# Design review of a nanobody against an Actinomycetes ABM domain-containing protein

The nanobody covered a surface of the target, an ABM domain-containing protein from Actinomycetes, where helices lie alongside strands. That surface offered acidic side chains, small hydrophobic patches and backbone groups available for hydrogen bonding. All structures and binding outcomes here were computed, and none was measured.

Target sequence: MSYCAEIVRFTLADSDVDTFLARRQDAIKEVKAAHPKLWSVPMCSRRADGRWVDVWIYETEEAAKTANADAANLPKFLAMVELLDNLDIEATHMPAGAVSPL

Starting nanobody: QVQLQESGGGLVQAGGSLRLSCTTSGFTRNLYYMSWFRQAPGEEREFVGEIQGFSGYTRYADSVKGRFTISRDNAKNTFYLQMNSLKTEDTAVYYCARRLLTLLDPYNPANYDPWGQGTQVTVSS

Computed backbone of the complex, before any changes:
């Protein structure tokens, strides 16, 4: 079994950070409700160079594709993404053995 | 002002390969699909395939699936159509076009703005 970990990169104005984080919480709830195979959203971090990394993990690559194809029907998700520039998603395959809860 | 420009068209023998480029300018957001269409003389524009801007996921028309690949080079603001195993029926003017994410029907040309000017691909036997 292999999860799909989507590595999400973007830029975000410092003045929008609080608004983005609030919209992100709503977007996570919306996506989870519509796409229950959203498995985990474990982090969202700003790099030293100011760019951001967010990680959204789906149970399968197909679940990730399905959720992304549905994005136009997800207004909370769209409201979150409206704040972002240079948005890029890299789909990766995360083996079940790479899950390492502490 | 969002602009698109195709390049890379030309004459190629059947069974050959060709890569088309679509250079973009004025794009500040990734909430769109970039699509390739083609139009043979006397025909309507035919959907070839698309790539979702922010996720990189692709979809293809059945007639080209397995032979054509769409990709993106974010550093060069360029999308590509790699065409392999070309057939004479692939002869057409190829267009790139943008569809905003909220316009749900990929097959309707009215959902696309802007369009590129087109580049001719001719596949000889």
């Amino acid at each position: 079994m292999s999860y799909c970990a989507e590595i999400v990169r973007f830029t975000l104005a410092d003045s929008d950070v609080d608004t983005f984080l609030a919209r992100r919480q709503d977007a996570i709830k919306e996506v989870k409700a519509a796409h229950p195979k959203l498995w985990s959203v474990p982090m969202c971090s700003r790099r030293a160079d100011g760019r951001w990394v967010d990680v959204w993990i789906y149970e399968t690559e197909e679940a990730a594709k399905t959720a992304n194809a549905d994005a136009a029907n997800l207004p909370k998700f769209l409201a979150m993404v409206e704040l972002l520039d240079n948005l890029d998603i890299e789909a990766t395959h995360m083996p079940a053995g790479a899950v390492s809860p502490l | 002002q969002v602009q698109l420009q195709e390049s890379g068209g030309g004459l190629v023998q059947a069974g050959g390969s060709l890569r088309l480029s679509c250079t973009t300018s004025g794009f500040t957001r990734n909430l769109y699909y970039m699509s390739w269409f083609r139009q043979a003389p006397g025909e309507e524009r035919e959907f070839v395939g698309e790539i979702q801007g922010f996720s990189g996921y692709t979809r293809y028309a059945d007639s080209v699936k397995g032979r054509f690949t769409i990709s993106r080079d974010n550093a060069k603001n360029t999308f590509y159509l790699q065409m392999n195993s070309l057939k004479t029926e692939d002869t057409a003017v190829y267009y790139c076009a943008r569809r905003l994410l909220t316009l749900l029907d990929p097959y309707n040309p009215a959902n696309y703005d802007p369009w590129g000017q087109g580049t001719q691909v001719t596949v000889s036997s």

Residues are numbered sequentially along each chain, with no antibody scheme. In the starting model, the binder's CDR1 loop lay against target V81, E82 and L87. CDR2 reached from target L87 and I89 across to E6, K65 and N68, while CDR3 touched target A71. Each step mutated the current lead, meaning the best design up to that point.

Step 1. Due to the mutation of G to D at position 56, the predicted interaction was reinforced. This CDR2 glycine had made no lasting contact with the target, and the aspartate only grazed target I89, too little to explain the gain. Replacing a flexible glycine may have steadied the loop. D56 was carried forward.

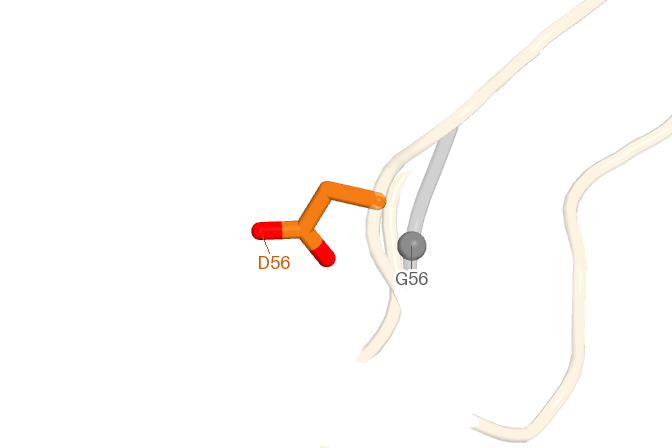
G to D at binder position 56, with no target residue near enough to draw; close-ups show the old side chain in gray, the new one in orange and any target residues in blue. In every panel, a dashed line is a polar contact in that particular model; only those that persist from model to model count as bonds in the text.

Step 2. Given N to W at position 30, the binder was predicted to bind the target worse. In CDR1, N30 had hydrogen-bonded to the backbone of target L87, and the tryptophan variant could not be placed reliably on the target. A bulky ring probably fitted poorly where a small amide had approached the main chain. N30 was kept.

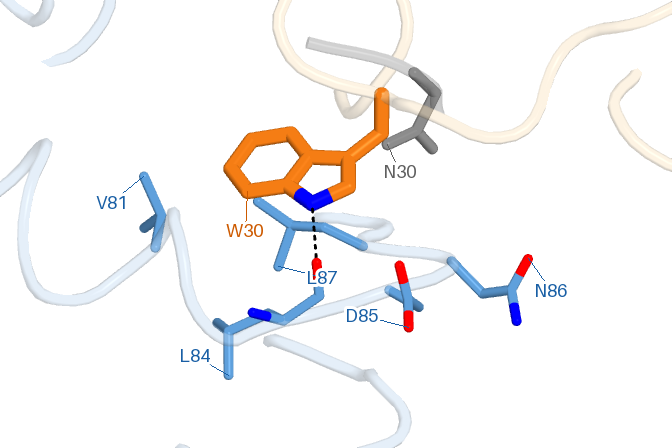
N to W at binder position 30, beside target V81 and L84 through L87.

Step 3. Introducing F to L at position 54 sharply lowered the predicted affinity. F54 in CDR2 had rested against target L87 and I89 and formed a main-chain hydrogen bond with I89. With leucine, no dependable model of the complex emerged. Since leucine is also hydrophobic, the patch seemed to need the broader, flatter face of a ring. The mutation was dropped.

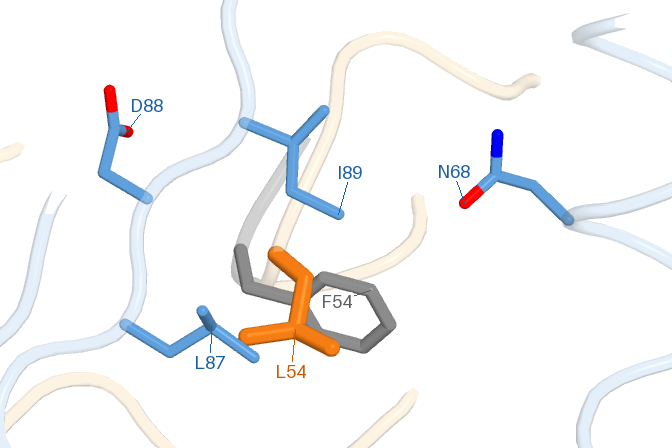
F to L at binder position 54, overlaid on the earlier design's pose, with target N68, L87, D88 and I89.

Step 4. When R to L at position 29 was modelled, it came out far behind the current lead. R29 in CDR1 had hydrogen-bonded to the backbone of target E82 and L84 and formed a salt bridge with target D85. Leucine has neither the charge nor the side-chain donors for this, which plausibly explained why the variant's position on the target became uncertain. R29 stayed.

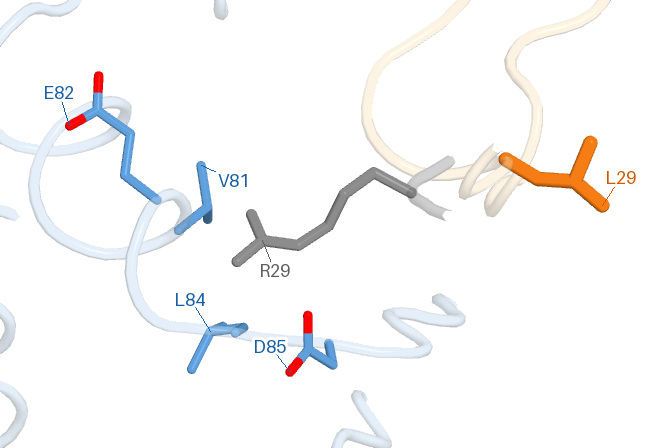
R to L at binder position 29, overlaid on the earlier design's pose, with target V81, E82, L84 and D85.

Step 5. Against the current lead, the variant with F to W at position 54 roughly tied on predicted affinity. Tryptophan preserved both the packing against target L87 and I89 and the main-chain bond to I89. Taken with the leucine result, this suggested that an aromatic face mattered, although a larger one added nothing evident. The current lead kept F54.

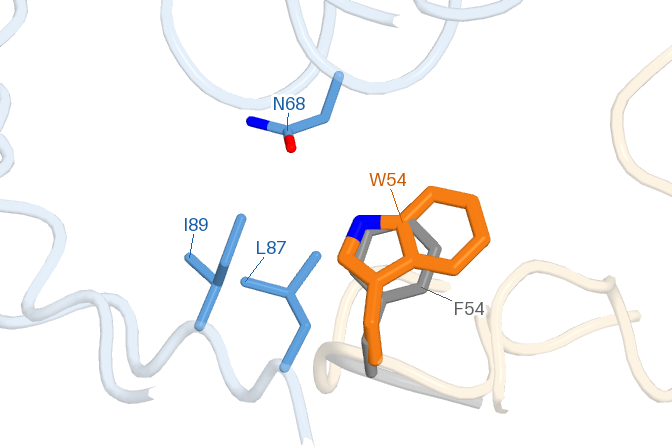
F to W at binder position 54, with target N68, L87 and I89.

Step 6. R to F at position 29, together with Y to V at position 57, was predicted to be highly detrimental to binding. The pair removed the arginine that engaged target E82, L84 and D85, along with a CDR2 tyrosine that hydrogen-bonded to target E6 and lay against E6, A64, K65 and N68. No reliable binding arrangement was found. The loss could not be divided between the mutations, and neither was kept.

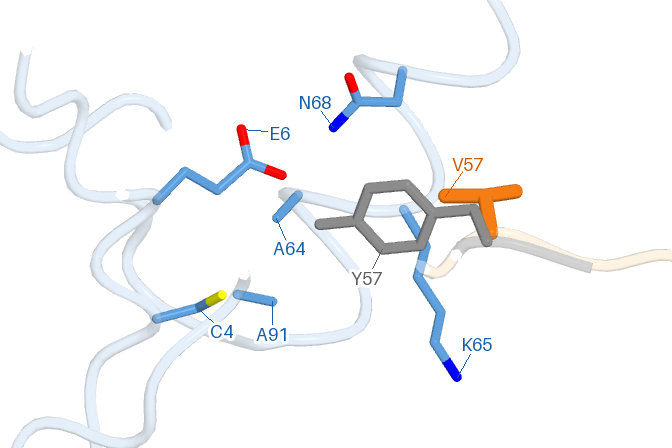
Y to V at binder position 57, overlaid on the earlier design's pose, with target residues including E6, A64, K65 and N68.

Step 7. Due to R to Y at position 29, the modelled interaction was severely undermined. The variant had no well-defined place on the target. Tyrosine can donate a hydrogen bond, but one neutral hydroxyl was apparently no substitute for a charged group that reached the backbone of target E82 and L84 while pairing with D85. The arginine was retained.

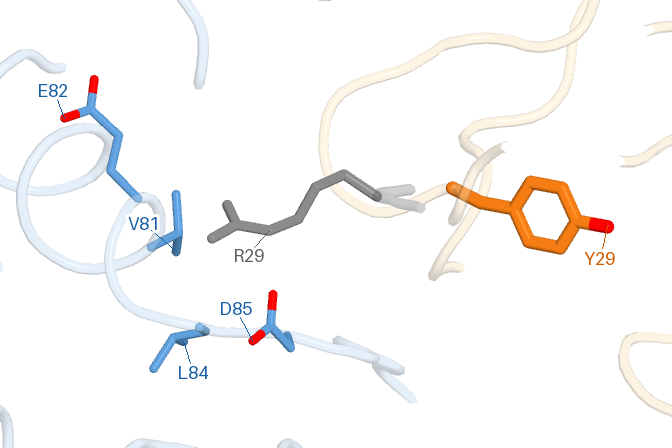
R to Y at binder position 29, overlaid on the earlier design's pose, with target V81, E82, L84 and D85.

Step 8. With Y to L at position 33, the binder was expected to bind less well. Y33 in CDR1 had only brushed target N68 and A69, and leucine made no persistent contact. Elsewhere, binder Y57 lost its packing on target K65, while binder N30 and L101 gained packing on target L87 and A72, respectively. The tyrosine may therefore have helped position neighbouring loops, and it remained in the current lead.

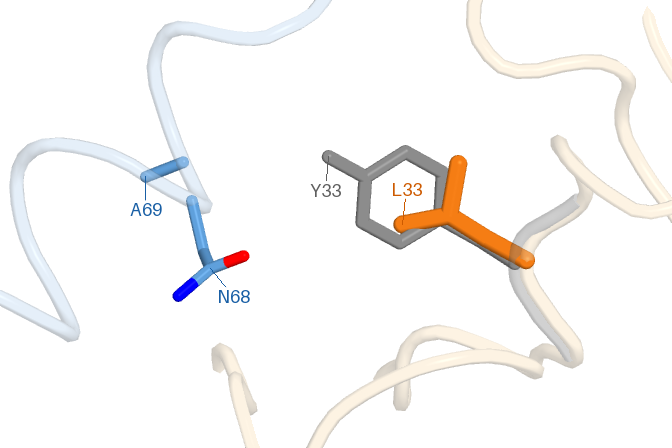
Y to L at binder position 33, with target N68 and A69.

Step 9. Introducing G to V at position 53 and L to K at position 104 lowered the predicted affinity. Position 53 in CDR2 had no stable target contact before or after. In CDR3, K104 kept the leucine's contact with target A72 and added packing and a hydrogen bond to target N73. Binder N30 also gained contact with target L87, and binder L101 with target A71 and L78. These additions did not explain the decline, and both mutations were discarded.

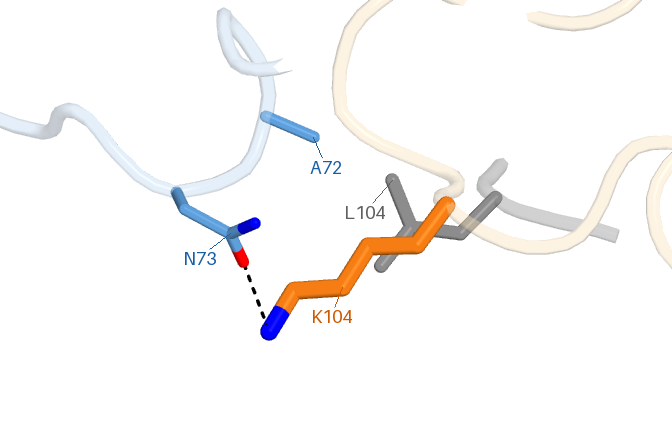
L to K at binder position 104, with target A72 and N73.

Step 10. When L to N at position 104 was modelled, it came out far ahead of the current lead. Asparagine lay against target A72 as leucine had, while binder L31 gained packing on target L87 and binder L101 on target A71 and L78. Replacing the leucine may have let CDR3 settle more favorably. However, the same L101 contacts had appeared in step 9, so they were not a sufficient explanation. N104 joined D56 in the current lead.

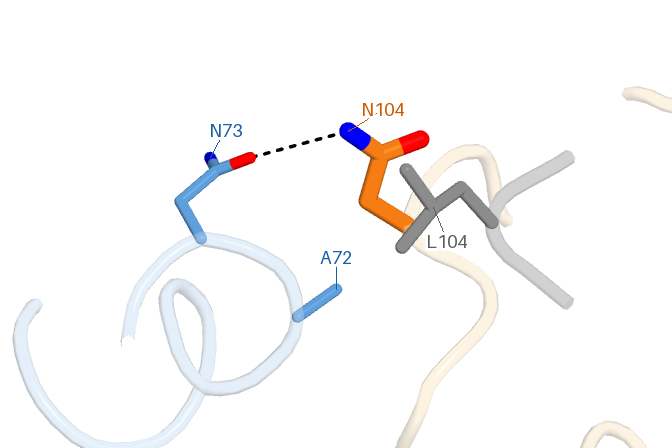
L to N at binder position 104, with target A72 and N73.

Step 11. Against the current lead, the variant with Y to V at position 107 was about even on predicted affinity. Neither side chain at this CDR3 position made lasting contact with the target, which probably explained why a large ring could give way to a small branched residue. The mutation was not adopted.

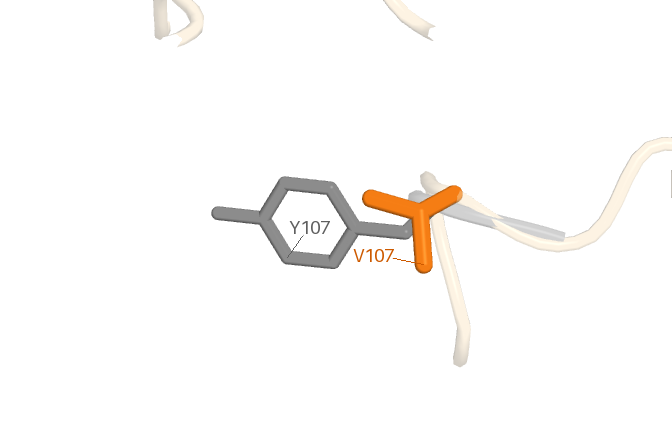
Y to V at binder position 107, with no target residue near enough to draw.

Step 12. Q to P at position 52, combined with G to A at position 53, was predicted to benefit binding. Binder Q52 had by then only skimmed target N68, and neither new CDR2 residue held a target contact. Binder N30 gained packing on target N86, while binder L31 lost it on target V81. Proline and alanine both restrict the backbone and may have favored the loop's bound shape, though their contributions were not separated. Both were carried forward.

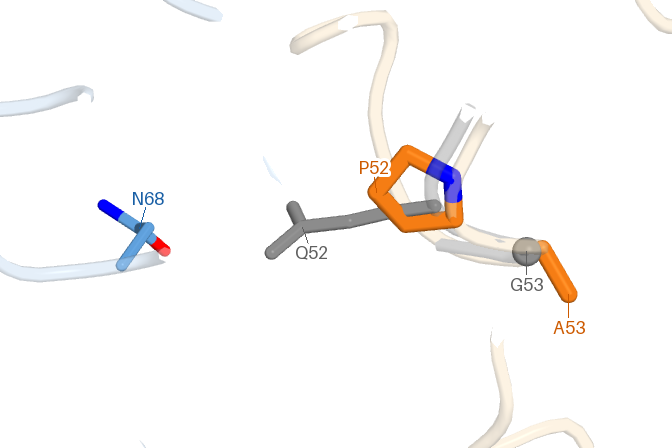
Q to P at binder position 52 and G to A at position 53, with target N68.

Step 13. Due to Y to H at position 57, the predicted interaction was weakened. Histidine kept the hydrogen bond to target E6 and the packing on K65 and N68, but lacked the tyrosine's packing on E6 and A91. The backbone hydrogen bond from binder T58 to target K65 also disappeared. The longer ring thus seemed to matter beyond its bond to E6, and Y57 was kept.

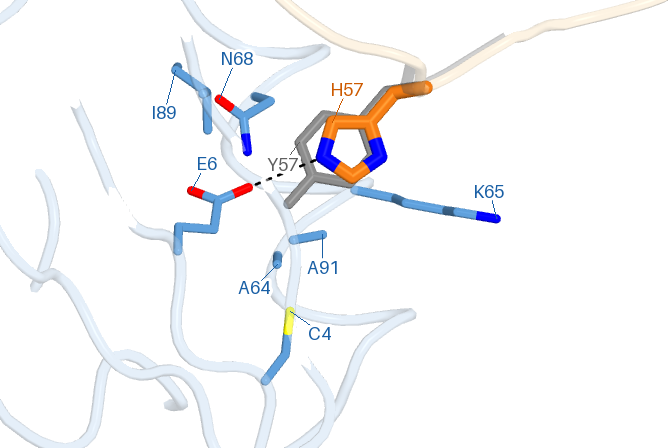
Y to H at binder position 57, with target residues including E6, K65, N68 and A91.

Step 14. Given N to K at position 104, the binder was expected to bind much as before. Lysine maintained the contact with target A72 and again packed against and hydrogen-bonded to target N73, without evident benefit. Its tolerance here pointed to valine at binder position 53 as the likelier liability in step 9, although CDR2 had changed in between. N104 stayed.

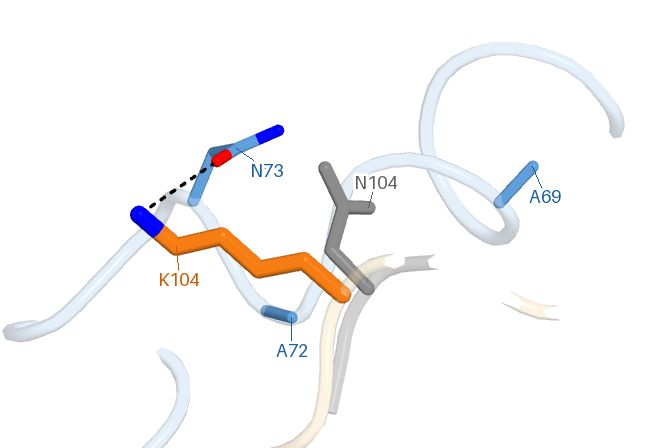
N to K at binder position 104, with target A69, A72 and N73.

Step 15. Introducing F to L at position 54 with Y to H at position 57 greatly reduced the computed affinity. The original CDR2 rings had covered target L87 and I89 on one side and target E6, K65, N68 and A91 on the other. The variant yielded no trustworthy complex. Each mutation had been unfavorable alone, and neither appeared to compensate for the other. The pair was dropped.

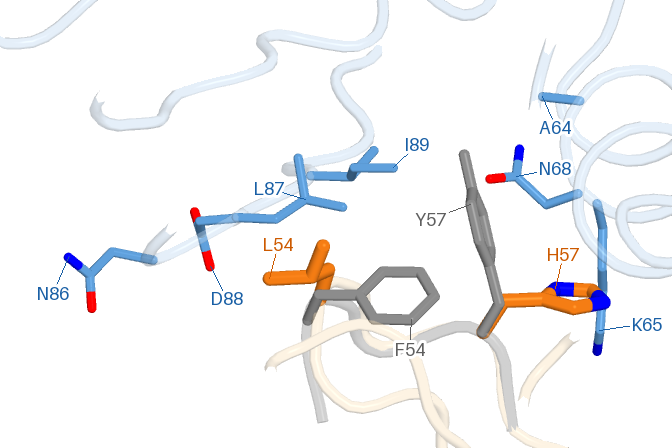
F to L at binder position 54 and Y to H at position 57, overlaid on the earlier design's pose, with target residues including K65, N68, L87 and I89.

Step 16. When R to H at position 29 and N to H at position 30 were modelled together, they fell far behind the current lead. H29 held none of the arginine's bonds to target E82, L84 and D85. H30 only grazed target N86 and L87, where asparagine had packed against both and bonded to the L87 backbone. Binder L31 regained target V81, but that apparently could not offset the lost polar network. Neither mutation was kept.

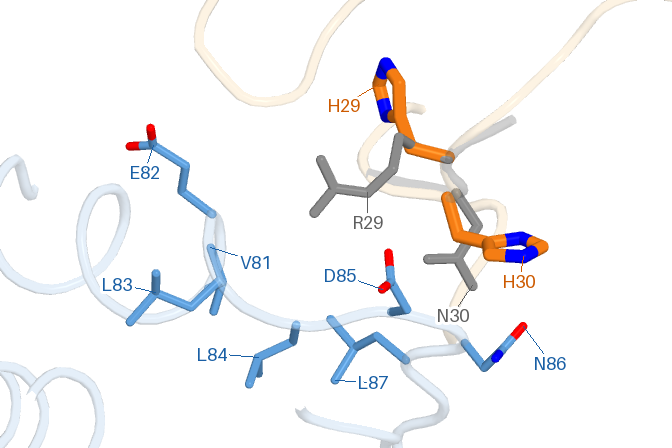
R to H at binder position 29 and N to H at position 30, with target V81 through L87.

Step 17. Against the current lead, the variant with Y to F at position 33 and Y to R at position 57 lost heavily on predicted affinity. Binder Y33 had lightly touched target N68 and A71, while binder Y57 had sat among target E6, K65, N68 and A91. The variant could not be positioned with confidence. Arginine might in principle pair with E6, but it lacks the ring and would bring positive charge near K65. Neither mutation was isolated, and both tyrosines stayed.

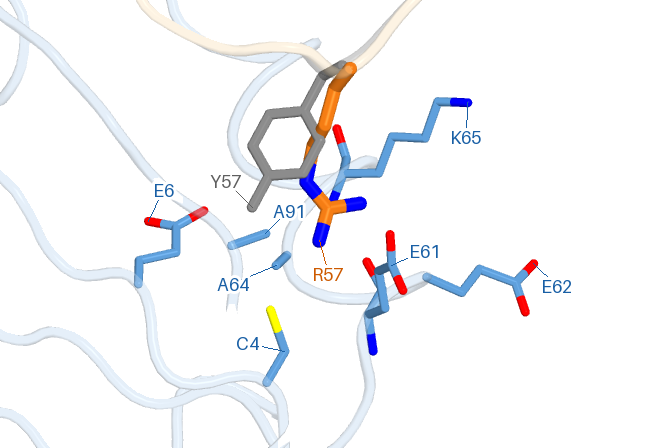
Y to R at binder position 57, overlaid on the earlier design's pose, with target residues including E6, E61, E62 and K65.

Step 18. T to L at position 102, together with N to P at position 104, was predicted to be about neutral for binding. In CDR3, T102 had packed against target L78, whereas leucine made only glancing contact with target A72 and L78. Proline rested on A72 as asparagine had. This stretch appeared tolerant, although opposing effects could have cancelled. The current lead was unchanged.

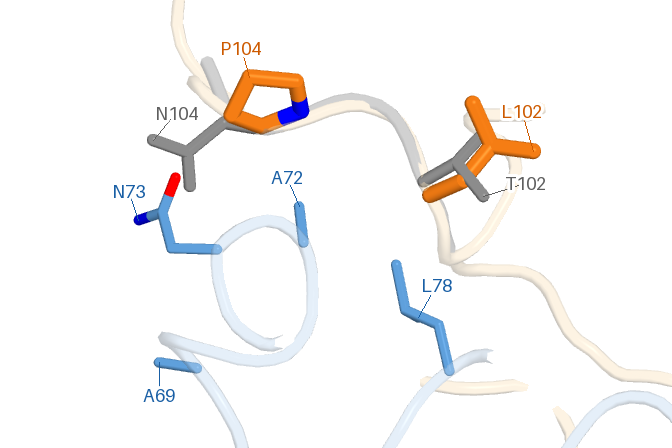
T to L at binder position 102 and N to P at position 104, with target A69, A72, N73 and L78.

Step 19. Due to S to R at position 55, the computed interaction was badly undermined. In CDR2, arginine kept the serine's packing on target I89, formed a salt bridge with target E6, and both touched and hydrogen-bonded to target N68. Meanwhile, binder Y57 lost its packing on target E6, binder T58 its backbone bond to target K65, and binder framework residue R72 its salt bridge with target D88. The long side chain seemed to gain its contacts by displacing more valuable ones. S55 was retained.

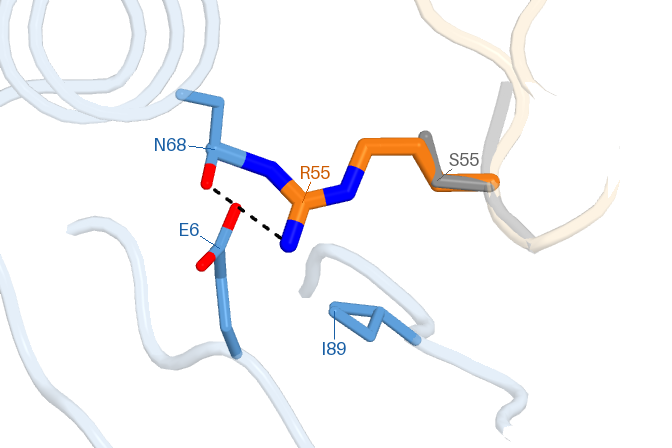
S to R at binder position 55, with target E6, N68 and I89.

The best design overall was the lead established in step 12, which was predicted to bind far better than the starting nanobody and gave a confidently modelled interface. It carried Q to P at position 52, G to A at position 53, G to D at position 56 and L to N at position 104.

Final nanobody: QVQLQESGGGLVQAGGSLRLSCTTSGFTRNLYYMSWFRQAPGEEREFVGEIPAFSDYTRYADSVKGRFTISRDNAKNTFYLQMNSLKTEDTAVYYCARRLLTLNDPYNPANYDPWGQGTQVTVSS

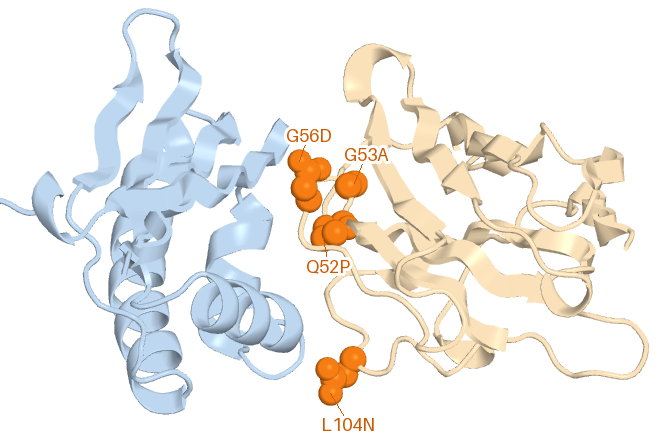
The whole final complex, with the target in pale blue, the binder in pale orange and the side chains that differ from the start as orange spheres.

For this target, the predictions favored a polar anchor in CDR1 and aromatic anchors in CDR2. Binder position 29 did best with arginine, which engaged target D85 and the backbone of E82 and L84, and position 30 with a compact asparagine bonded to the target L87 backbone. Position 54 suited an aromatic ring, F or W, over target L87 and I89. Position 57 suited tyrosine, which bonded to target E6 while lying against K65, N68 and A91. Binder T58 and R72 added polar contacts, and L101, T102 and N104 in CDR3 covered target A71, A72 and L78.

The predicted gains came from around these anchors, through D56, the pairing of P52 with A53, and N104, possibly by their effects on loop shape. Position 104 also accepted lysine, or proline alongside L102. The predictions argued against replacing R29 or Y57, against leucine at positions 33, 54 and 104, and against tryptophan at 30, arginine at 55 and, less certainly, valine at 53. They favored preserving the CDR1 and CDR2 anchors over adding new bonds at their expense.